Reshaping an antibody against a bacterial resolvase

We start with an antibody Fv, a heavy chain (HC) and a light chain (LC), set against a largely helical surface of a resolvase from a Bacillota bacterium. The target may be just one domain of that protein.

The target sequence is: MSREFLAAVDPGREKCGLALMSTDGGVVERRVAPRREALALLVQWTETYGVRTVVLGDGTGSKEFAREIEKSPLAGRVRVCVVDERLSTLAARERYFEEHPPRGWRRLLPRSLQVPPVPYDDFVAAILGERFLAQRAAEPGAPDP

The starting design is: VH: EVQLVESGGGLVQPGGSLRLSCAASEFTISNSKMSWVRQAPGKGLEWVSVIYPNGNTNYADSVKGRFTISRDNSKNTLYLQMNSLRAEDTGVYYCARLLYRYFFYWGQGTLVTVSS VL: DIQMTQSPSSLSASVGDRVTITCQASQDFEILVNWYQQKPGKAPKLLIFDLNLKATGVPSRFSASGSGTDFTFTISSLQPEDIATYYCHQYSSGRYTFGQGTRLEIK

The predicted pose of the binder on its target:
Amino acid sequence: MSREFLAAVDPGREKCGLALMSTDGGVVERRVAPRREALALLVQWTETYGVRTVVLGDGTGSKEFAREIEKSPLAGRVRVCVVDERLSTLAARERYFEEHPPRGWRRLLPRSLQVPPVPYDDFVAAILGERFLAQRAAEPGAPDP
Amino acid sequence: EVQLVESGGGLVQPGGSLRLSCAASEFTISNSKMSWVRQAPGKGLEWVSVIYPNGNTNYADSVKGRFTISRDNSKNTLYLQMNSLRAEDTGVYYCARLLYRYFFYWGQGTLVTVSS
Amino acid sequence: DIQMTQSPSSLSASVGDRVTITCQASQDFEILVNWYQQKPGKAPKLLIFDLNLKATGVPSRFSASGSGTDFTFTISSLQPEDIATYYCHQYSSGRYTFGQGTRLEIK
């Protein structure tokens, strides 16, 4: 197993996308959870996987969620890191269809017109985590033998 | 550190077959998008194939129907089965691991030479 | 498929020079372009991704920009260790396309 883990979150008003990532770049778990349950899941991941880093986008909703973290049991236990979320929703839709190709008549539609039948906020979270890992300078949490 | 080590390259005649292997360490291959990228001598990079965490695959048109990407998760190893080889398939074959849509980790490559 | 055309195909410059490489996509599909460096005998290395984001450890002299179909990669002050071939790269609809490369040498 990878030695260290981080969490990435795409917080929405009603639901959040969450991705548990190993610092070597693997996506270990993805979840779409009600907004009210997101902090509890993060606490569970800090306890189970030793998560010490939470990755968020740079949008207004993410700033609000970062403030909620600071008022929670996670305060002082995790570091919140911010990444560029430009086009992350469009990218997540494409990634969804890479894993779940459209079927039947929907295959005839241009990809830009295809809509996932389920929420895909967890794919957004995974993309944010991957961006963080790609931009990571030589920091203390880097994968280590 | 993440390492990718390719093997299985060599000299083969046109029409022949070859299987490349890529042993991965320090990460779990089944959780990642994995790819083969090739480079003909003195030429540029050409994407060959990708396999997704859920097992779905995609191929460049130039190799579709002749090449098969696969993996053995118990051995943490990626494979490329190359059939009906042609002279234009000659090149260095890199194993690569993607983050999102970019090739972040690369192996050192294994040379495939297709000639009579 | 989207074609990526790089120019120039090769380039010589002096240490300290500003170097510019361009890449043009055959179609505009809101493309995010990535840039790779490949030193002789080595595997490629990601430098810049998603248009202008720098990968870990990439020196500040490297930058990129672009929009639509036109993308630019710049080394603000060329260093001897920057001798390499540089590739632009894009993803669209499950397929990955590289430019043909630009070989950079020091005079």

Numbering runs sequentially along each chain, not by an antibody convention, and residues without HC or LC belong to the target. Every structure and every change in binding here is computed, not measured.

HC CDR3 lies in the middle of the site, with HC Leu99 against Gly25, Leu133 and Ala134, and HC Tyr100 against Ala91, Ile127 and Glu130. On one side, HC CDR2 and LC Tyr91 meet Glu98. On the other, LC CDR2 runs from Asp84 and Arg86 to Ala137, with LC Asp50 forming a salt bridge to Arg131. This is our first template, the best design so far, on which each round builds.

In the first round we change HC Tyr105 to Pro and LC Tyr91 to Asp. The binder with these substitutions is predicted to underperform the template by a wide margin. HC Tyr105 only grazes Asp24, while LC Tyr91 hydrogen-bonds to Glu98. The variant cannot be placed reliably on the target, so we have no new contacts to read. Aspartate could repel Glu98, and proline could distort the base of CDR3, but we cannot separate the two. The template stays.

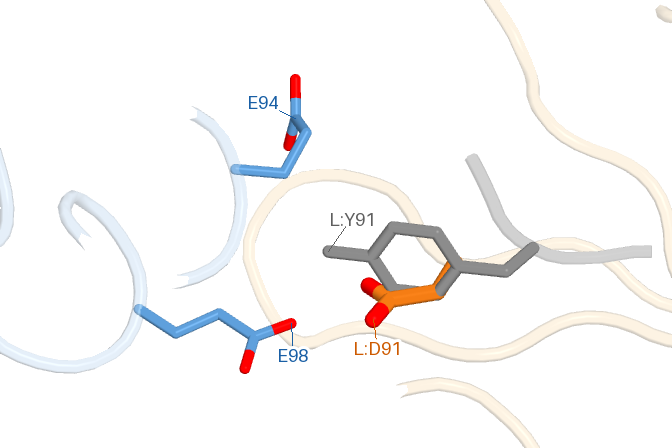
LC Tyr91 to Asp beside target Glu94 and Glu98, with the old side chain gray, the new one orange and target residues blue. Dashes in these pictures mark polar contacts in a single prediction; only those that persist from model to model count as bonds in the text.

Next come HC Tyr52 to Arg and LC Ala55 to Arg. Under this variant, interaction with the target is expected to be favoured. HC Tyr52 simply rests against Glu98, whereas arginine keeps that contact and adds a salt bridge. LC Ala55 hardly reaches Ala134, whereas arginine hydrogen-bonds to the backbone of Ala134 and Ala137. Nearby, LC Lys54 gains a backbone hydrogen bond to Gln135, although HC Tyr100 loses one to Glu130. Both arginines offer hydrogen-bond donors to target oxygens, so either or both could explain the gain. The pair enters the template.

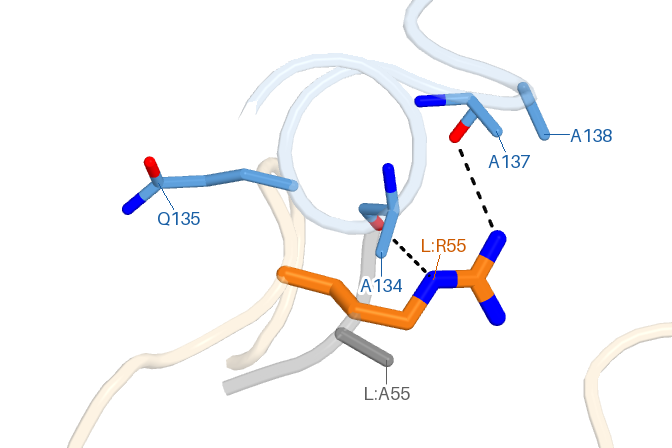
LC Ala55 to Arg with target Ala134, Gln135, Ala137 and Ala138.

Round three takes HC Tyr100 to His and LC Leu53 to Ile. Due to these substitutions, the modelled interaction is reinforced. The smaller histidine ring stays with Ile127 but exchanges Ala91 and Glu130 for Arg95, while HC Leu99 picks up Glu130. LC Ile53 keeps the leucine's contact with Asp84 and also meets Arg131 and Gln135. A better fit of shapes is plausible, though we cannot assign it to either position. Both are carried forward.

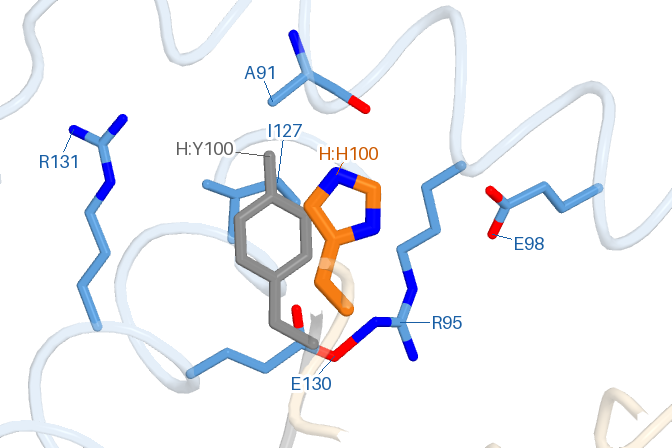
HC Tyr100 to His among target Ala91, Arg95, Glu98, Ile127, Glu130 and Arg131.

Now we try HC Phe27 to Ile with LC Phe49 to Asp. Computationally, this binder compares very unfavourably with the template. HC Phe27 leans on Asp24, and LC Phe49, a framework residue, covers Arg131, Ala134 and Gln135. No dependable bound arrangement emerges without them. Aspartate might seem a partner for Arg131, but it offers little nonpolar surface and would sit right beside LC Asp50. That may be the problem, though the other ring is gone too. We keep neither.

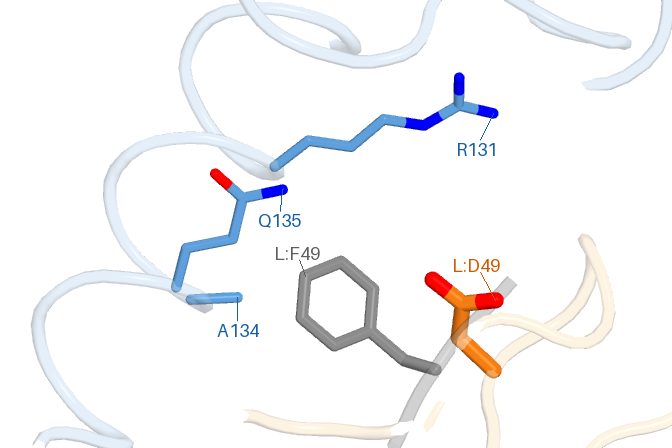
LC Phe49 to Asp facing target Arg131, Ala134 and Gln135.

Round five pairs HC Phe27 to Asp with HC Leu99 to Lys. The binder with this pair is predicted to fall far short of the template. Again the placement is too uncertain to give contacts. Aspartate brings a negative charge toward Asp24, and lysine puts a charge where leucine nestles against Glu130, Leu133 and Ala134. Even with Glu130 nearby, burying that charge could be costly. Both are set aside.

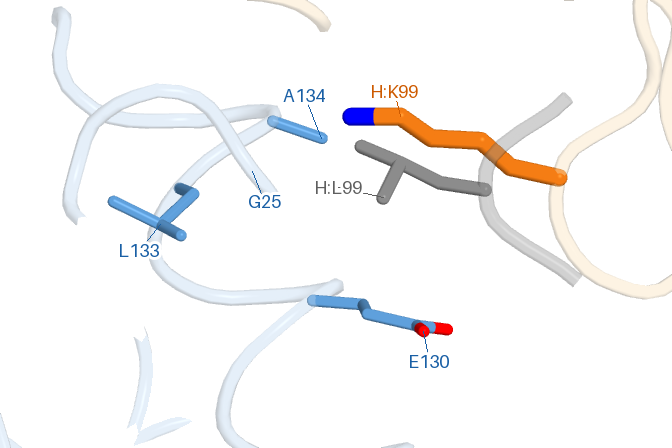
HC Leu99 to Lys near target Gly25, Glu130, Leu133 and Ala134.

We move to HC Thr28 to Pro and LC Arg55 to Gln. Under this variant, binding is predicted to be disfavoured. Proline sits more closely against Asp24 than threonine does. But in the current template, LC Arg55 has a salt bridge to Glu139 as well as its backbone hydrogen bonds, and glutamine keeps none of these, only brushing Ala134, Gln135 and Ala138. LC Thr56 also loses its backbone-to-backbone bond with Gln135. The lost reach and charge are the likelier cause, although proline is not tested alone. The template is unchanged.

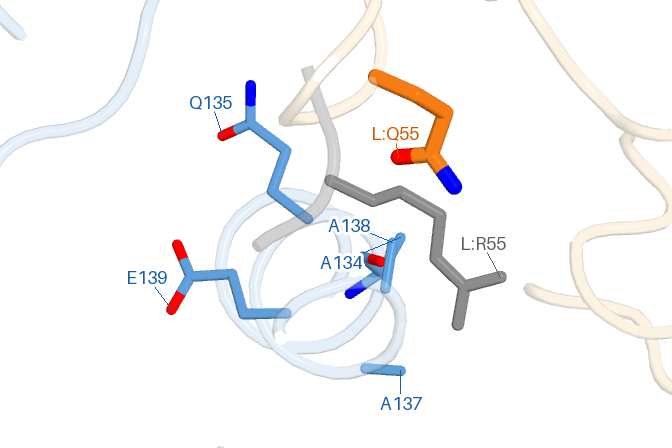
LC Arg55 to Gln with target Ala134, Gln135, Ala137, Ala138 and Glu139.

Round seven makes one substitution, HC Phe104 to Val. Due to this change, the predicted interaction is greatly reinforced. Phenylalanine lies against Ala137, while valine settles against Ala134. Around it, HC Tyr102 gains a hydrogen bond to Arg131, HC Asn56 gains one to the Glu98 backbone, and HC His100 shifts from Arg95 to Glu130. Some contacts go, including a salt bridge from HC Lys33 to Glu98. Here the credit belongs to a single residue, and the spread of changes suggests that a smaller side chain lets the interface seat itself better. Valine joins the template.

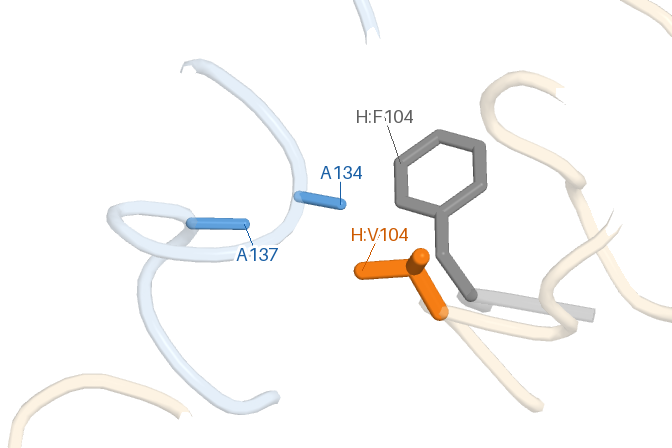
HC Phe104 to Val beside target Ala134 and Ala137.

Then we take LC Tyr91 to Leu. Computationally, the binder carrying it binds less favourably than the template. Leucine has no hydroxyl to bond with Glu98 and makes only a glancing contact. The hydrogen bonds from HC Tyr102 to Arg131 and from LC Asp50 to Arg86 also disappear, though the HC Lys33 salt bridge returns. The tyrosine probably helps hold the wider interface in register, and we retain it.

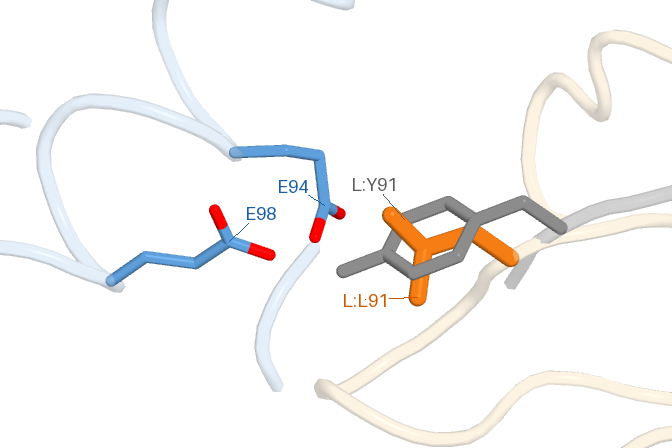
LC Tyr91 to Leu near target Glu94 and Glu98.

Round nine changes LC Ser93 to Asn. The binder with this substitution is expected to match the template. Serine has no lasting contact with the target, and asparagine merely skims Arg111. Exchanging small polar groups at the rim seems to matter little, so serine stays.

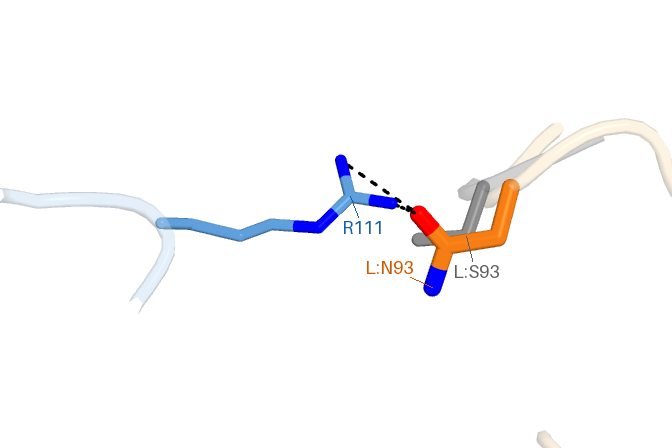
LC Ser93 to Asn with target Arg111.

Next is LC Lys54 to Thr. Under this variant, the computed interaction is essentially unaffected. Both residues bond to Gln135 through their own backbone, which presumably explains why the side chain can change. We keep lysine.

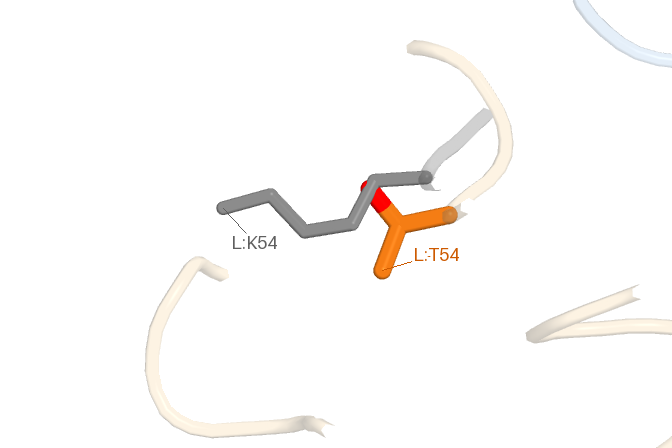
LC Lys54 to Thr, with no target residue near enough to draw.

Two positions along, we change LC Thr56 to Ser. With this substitution, the modelled interaction is largely undisturbed. Serine preserves both the backbone pairing with Gln135 and the side-chain hydrogen bond to that residue's backbone. The methyl group appears dispensable, but removing it brings no clear gain, so threonine remains.

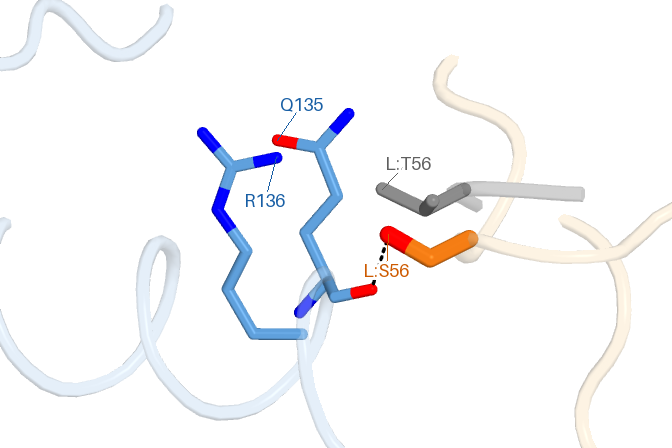
LC Thr56 to Ser beside target Gln135 and Arg136.

Round twelve combines LC Phe29 to Glu with LC Tyr91 to Leu. Computationally, this binder compares unfavourably with the template. LC Phe29 has no regular partner on the target, and glutamate only just reaches Arg111. Leucine again forfeits the bond to Glu98, and HC Tyr102 again loses its hold on Arg131. Since leucine alone is also a setback, it could account for this result. Neither is adopted.

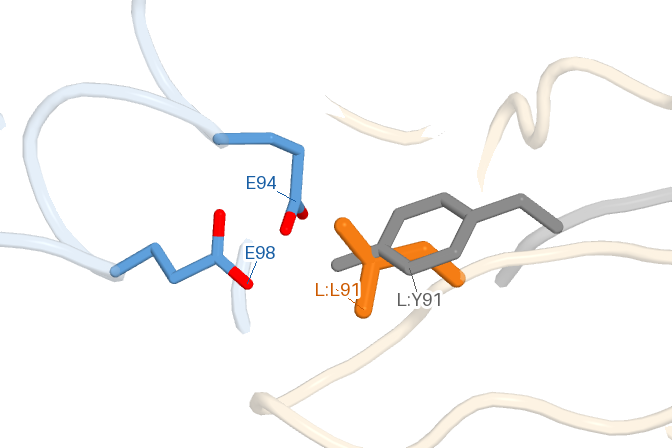
LC Tyr91 to Leu, from the double substitution, with target Glu94 and Glu98.

Now we change HC Arg101 to Ser and return LC Ile53 to Leu. The binder with these two is predicted to underperform the template. HC Arg101 lies along Ala91 and forms a salt bridge with Glu94, and serine keeps neither contact. LC Leu53 still meets Asp84 and adds Arg131, while the hydrogen bonds from HC Asn56 and HC Tyr102 are lost. The missing arginine is the more obvious explanation, but leucine may contribute, having also been in the weaker design in round three. The template stands.

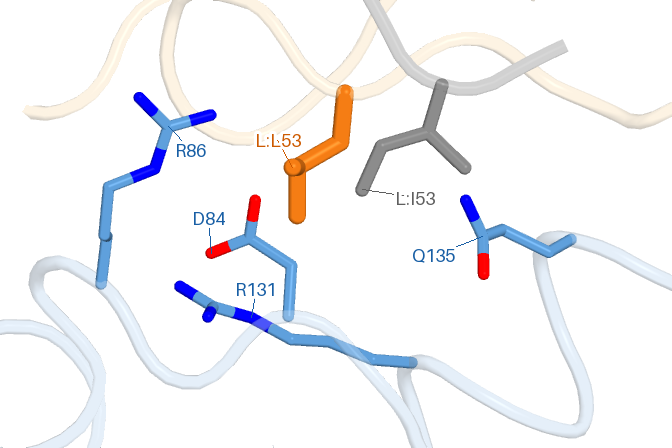
LC Ile53 to Leu among target Asp84, Arg86, Arg131 and Gln135.

Round fourteen brings HC Thr57 to Ile and LC Phe29 to Glu. Under this variant, predicted binding is about the same. Neither position consistently touches the target before or after, which supports the idea that LC Leu91 drives the loss in round twelve. We leave both out.

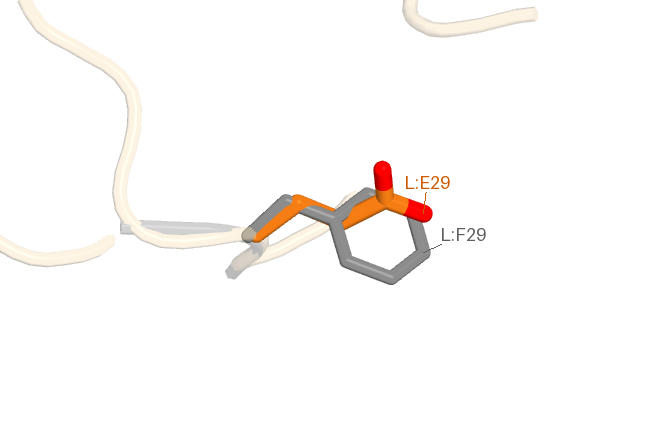
LC Phe29 to Glu, with no target residue within drawing range.

The best design overall is therefore the one from round seven, carrying HC Tyr52 to Arg, HC Tyr100 to His, HC Phe104 to Val, LC Leu53 to Ile and LC Ala55 to Arg. It is predicted to bind far better than the starting design, with a confidently modelled interface.

Its sequence is: VH: EVQLVESGGGLVQPGGSLRLSCAASEFTISNSKMSWVRQAPGKGLEWVSVIRPNGNTNYADSVKGRFTISRDNSKNTLYLQMNSLRAEDTGVYYCARLLHRYFVYWGQGTLVTVSS VL: DIQMTQSPSSLSASVGDRVTITCQASQDFEILVNWYQQKPGKAPKLLIFDLNIKRTGVPSRFSASGSGTDFTFTISSLQPEDIATYYCHQYSSGRYTFGQGTRLEIK

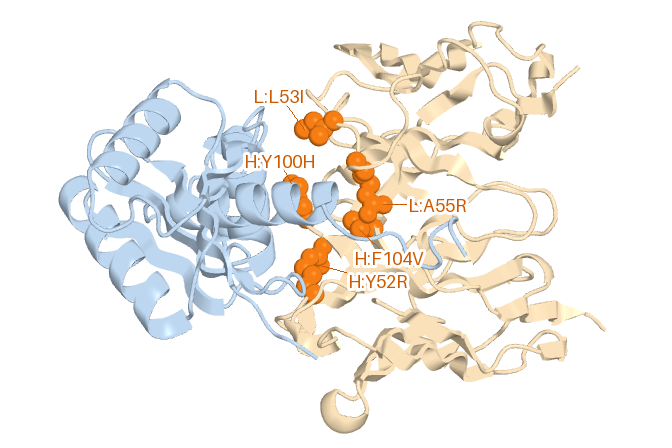
The final complex, with the target pale blue, the binder pale orange and side chains that differ from the start as orange spheres.

So what does this target want? The predictions favour close nonpolar contact around Ala134, from HC Leu99, LC Phe49 and a compact valine at HC 104, the one gain traced to a single substitution. Alongside, HC His100 covers Ile127 and Glu130, and LC Ile53 meets Asp84. Arginines at HC 52, HC 101 and LC 55 answer Glu98, Glu94 and Glu139, while Arg131 takes LC Asp50 and a hydrogen bond from HC Tyr102. LC 91 is best left as tyrosine, bonded to Glu98, and LC 56 accepts either small hydroxyl side chain. HC 57 and LC 29, 54 and 93 tolerate the changes tried.

The predictions argue against restoring the ring at HC 104 or removing the tyrosine at LC 91. With less certainty, because these changes come in pairs, they also discourage shortening the arginines at HC 101 and LC 55, replacing HC Phe27, putting proline at HC 105, and placing a charge at HC 99 or LC 49.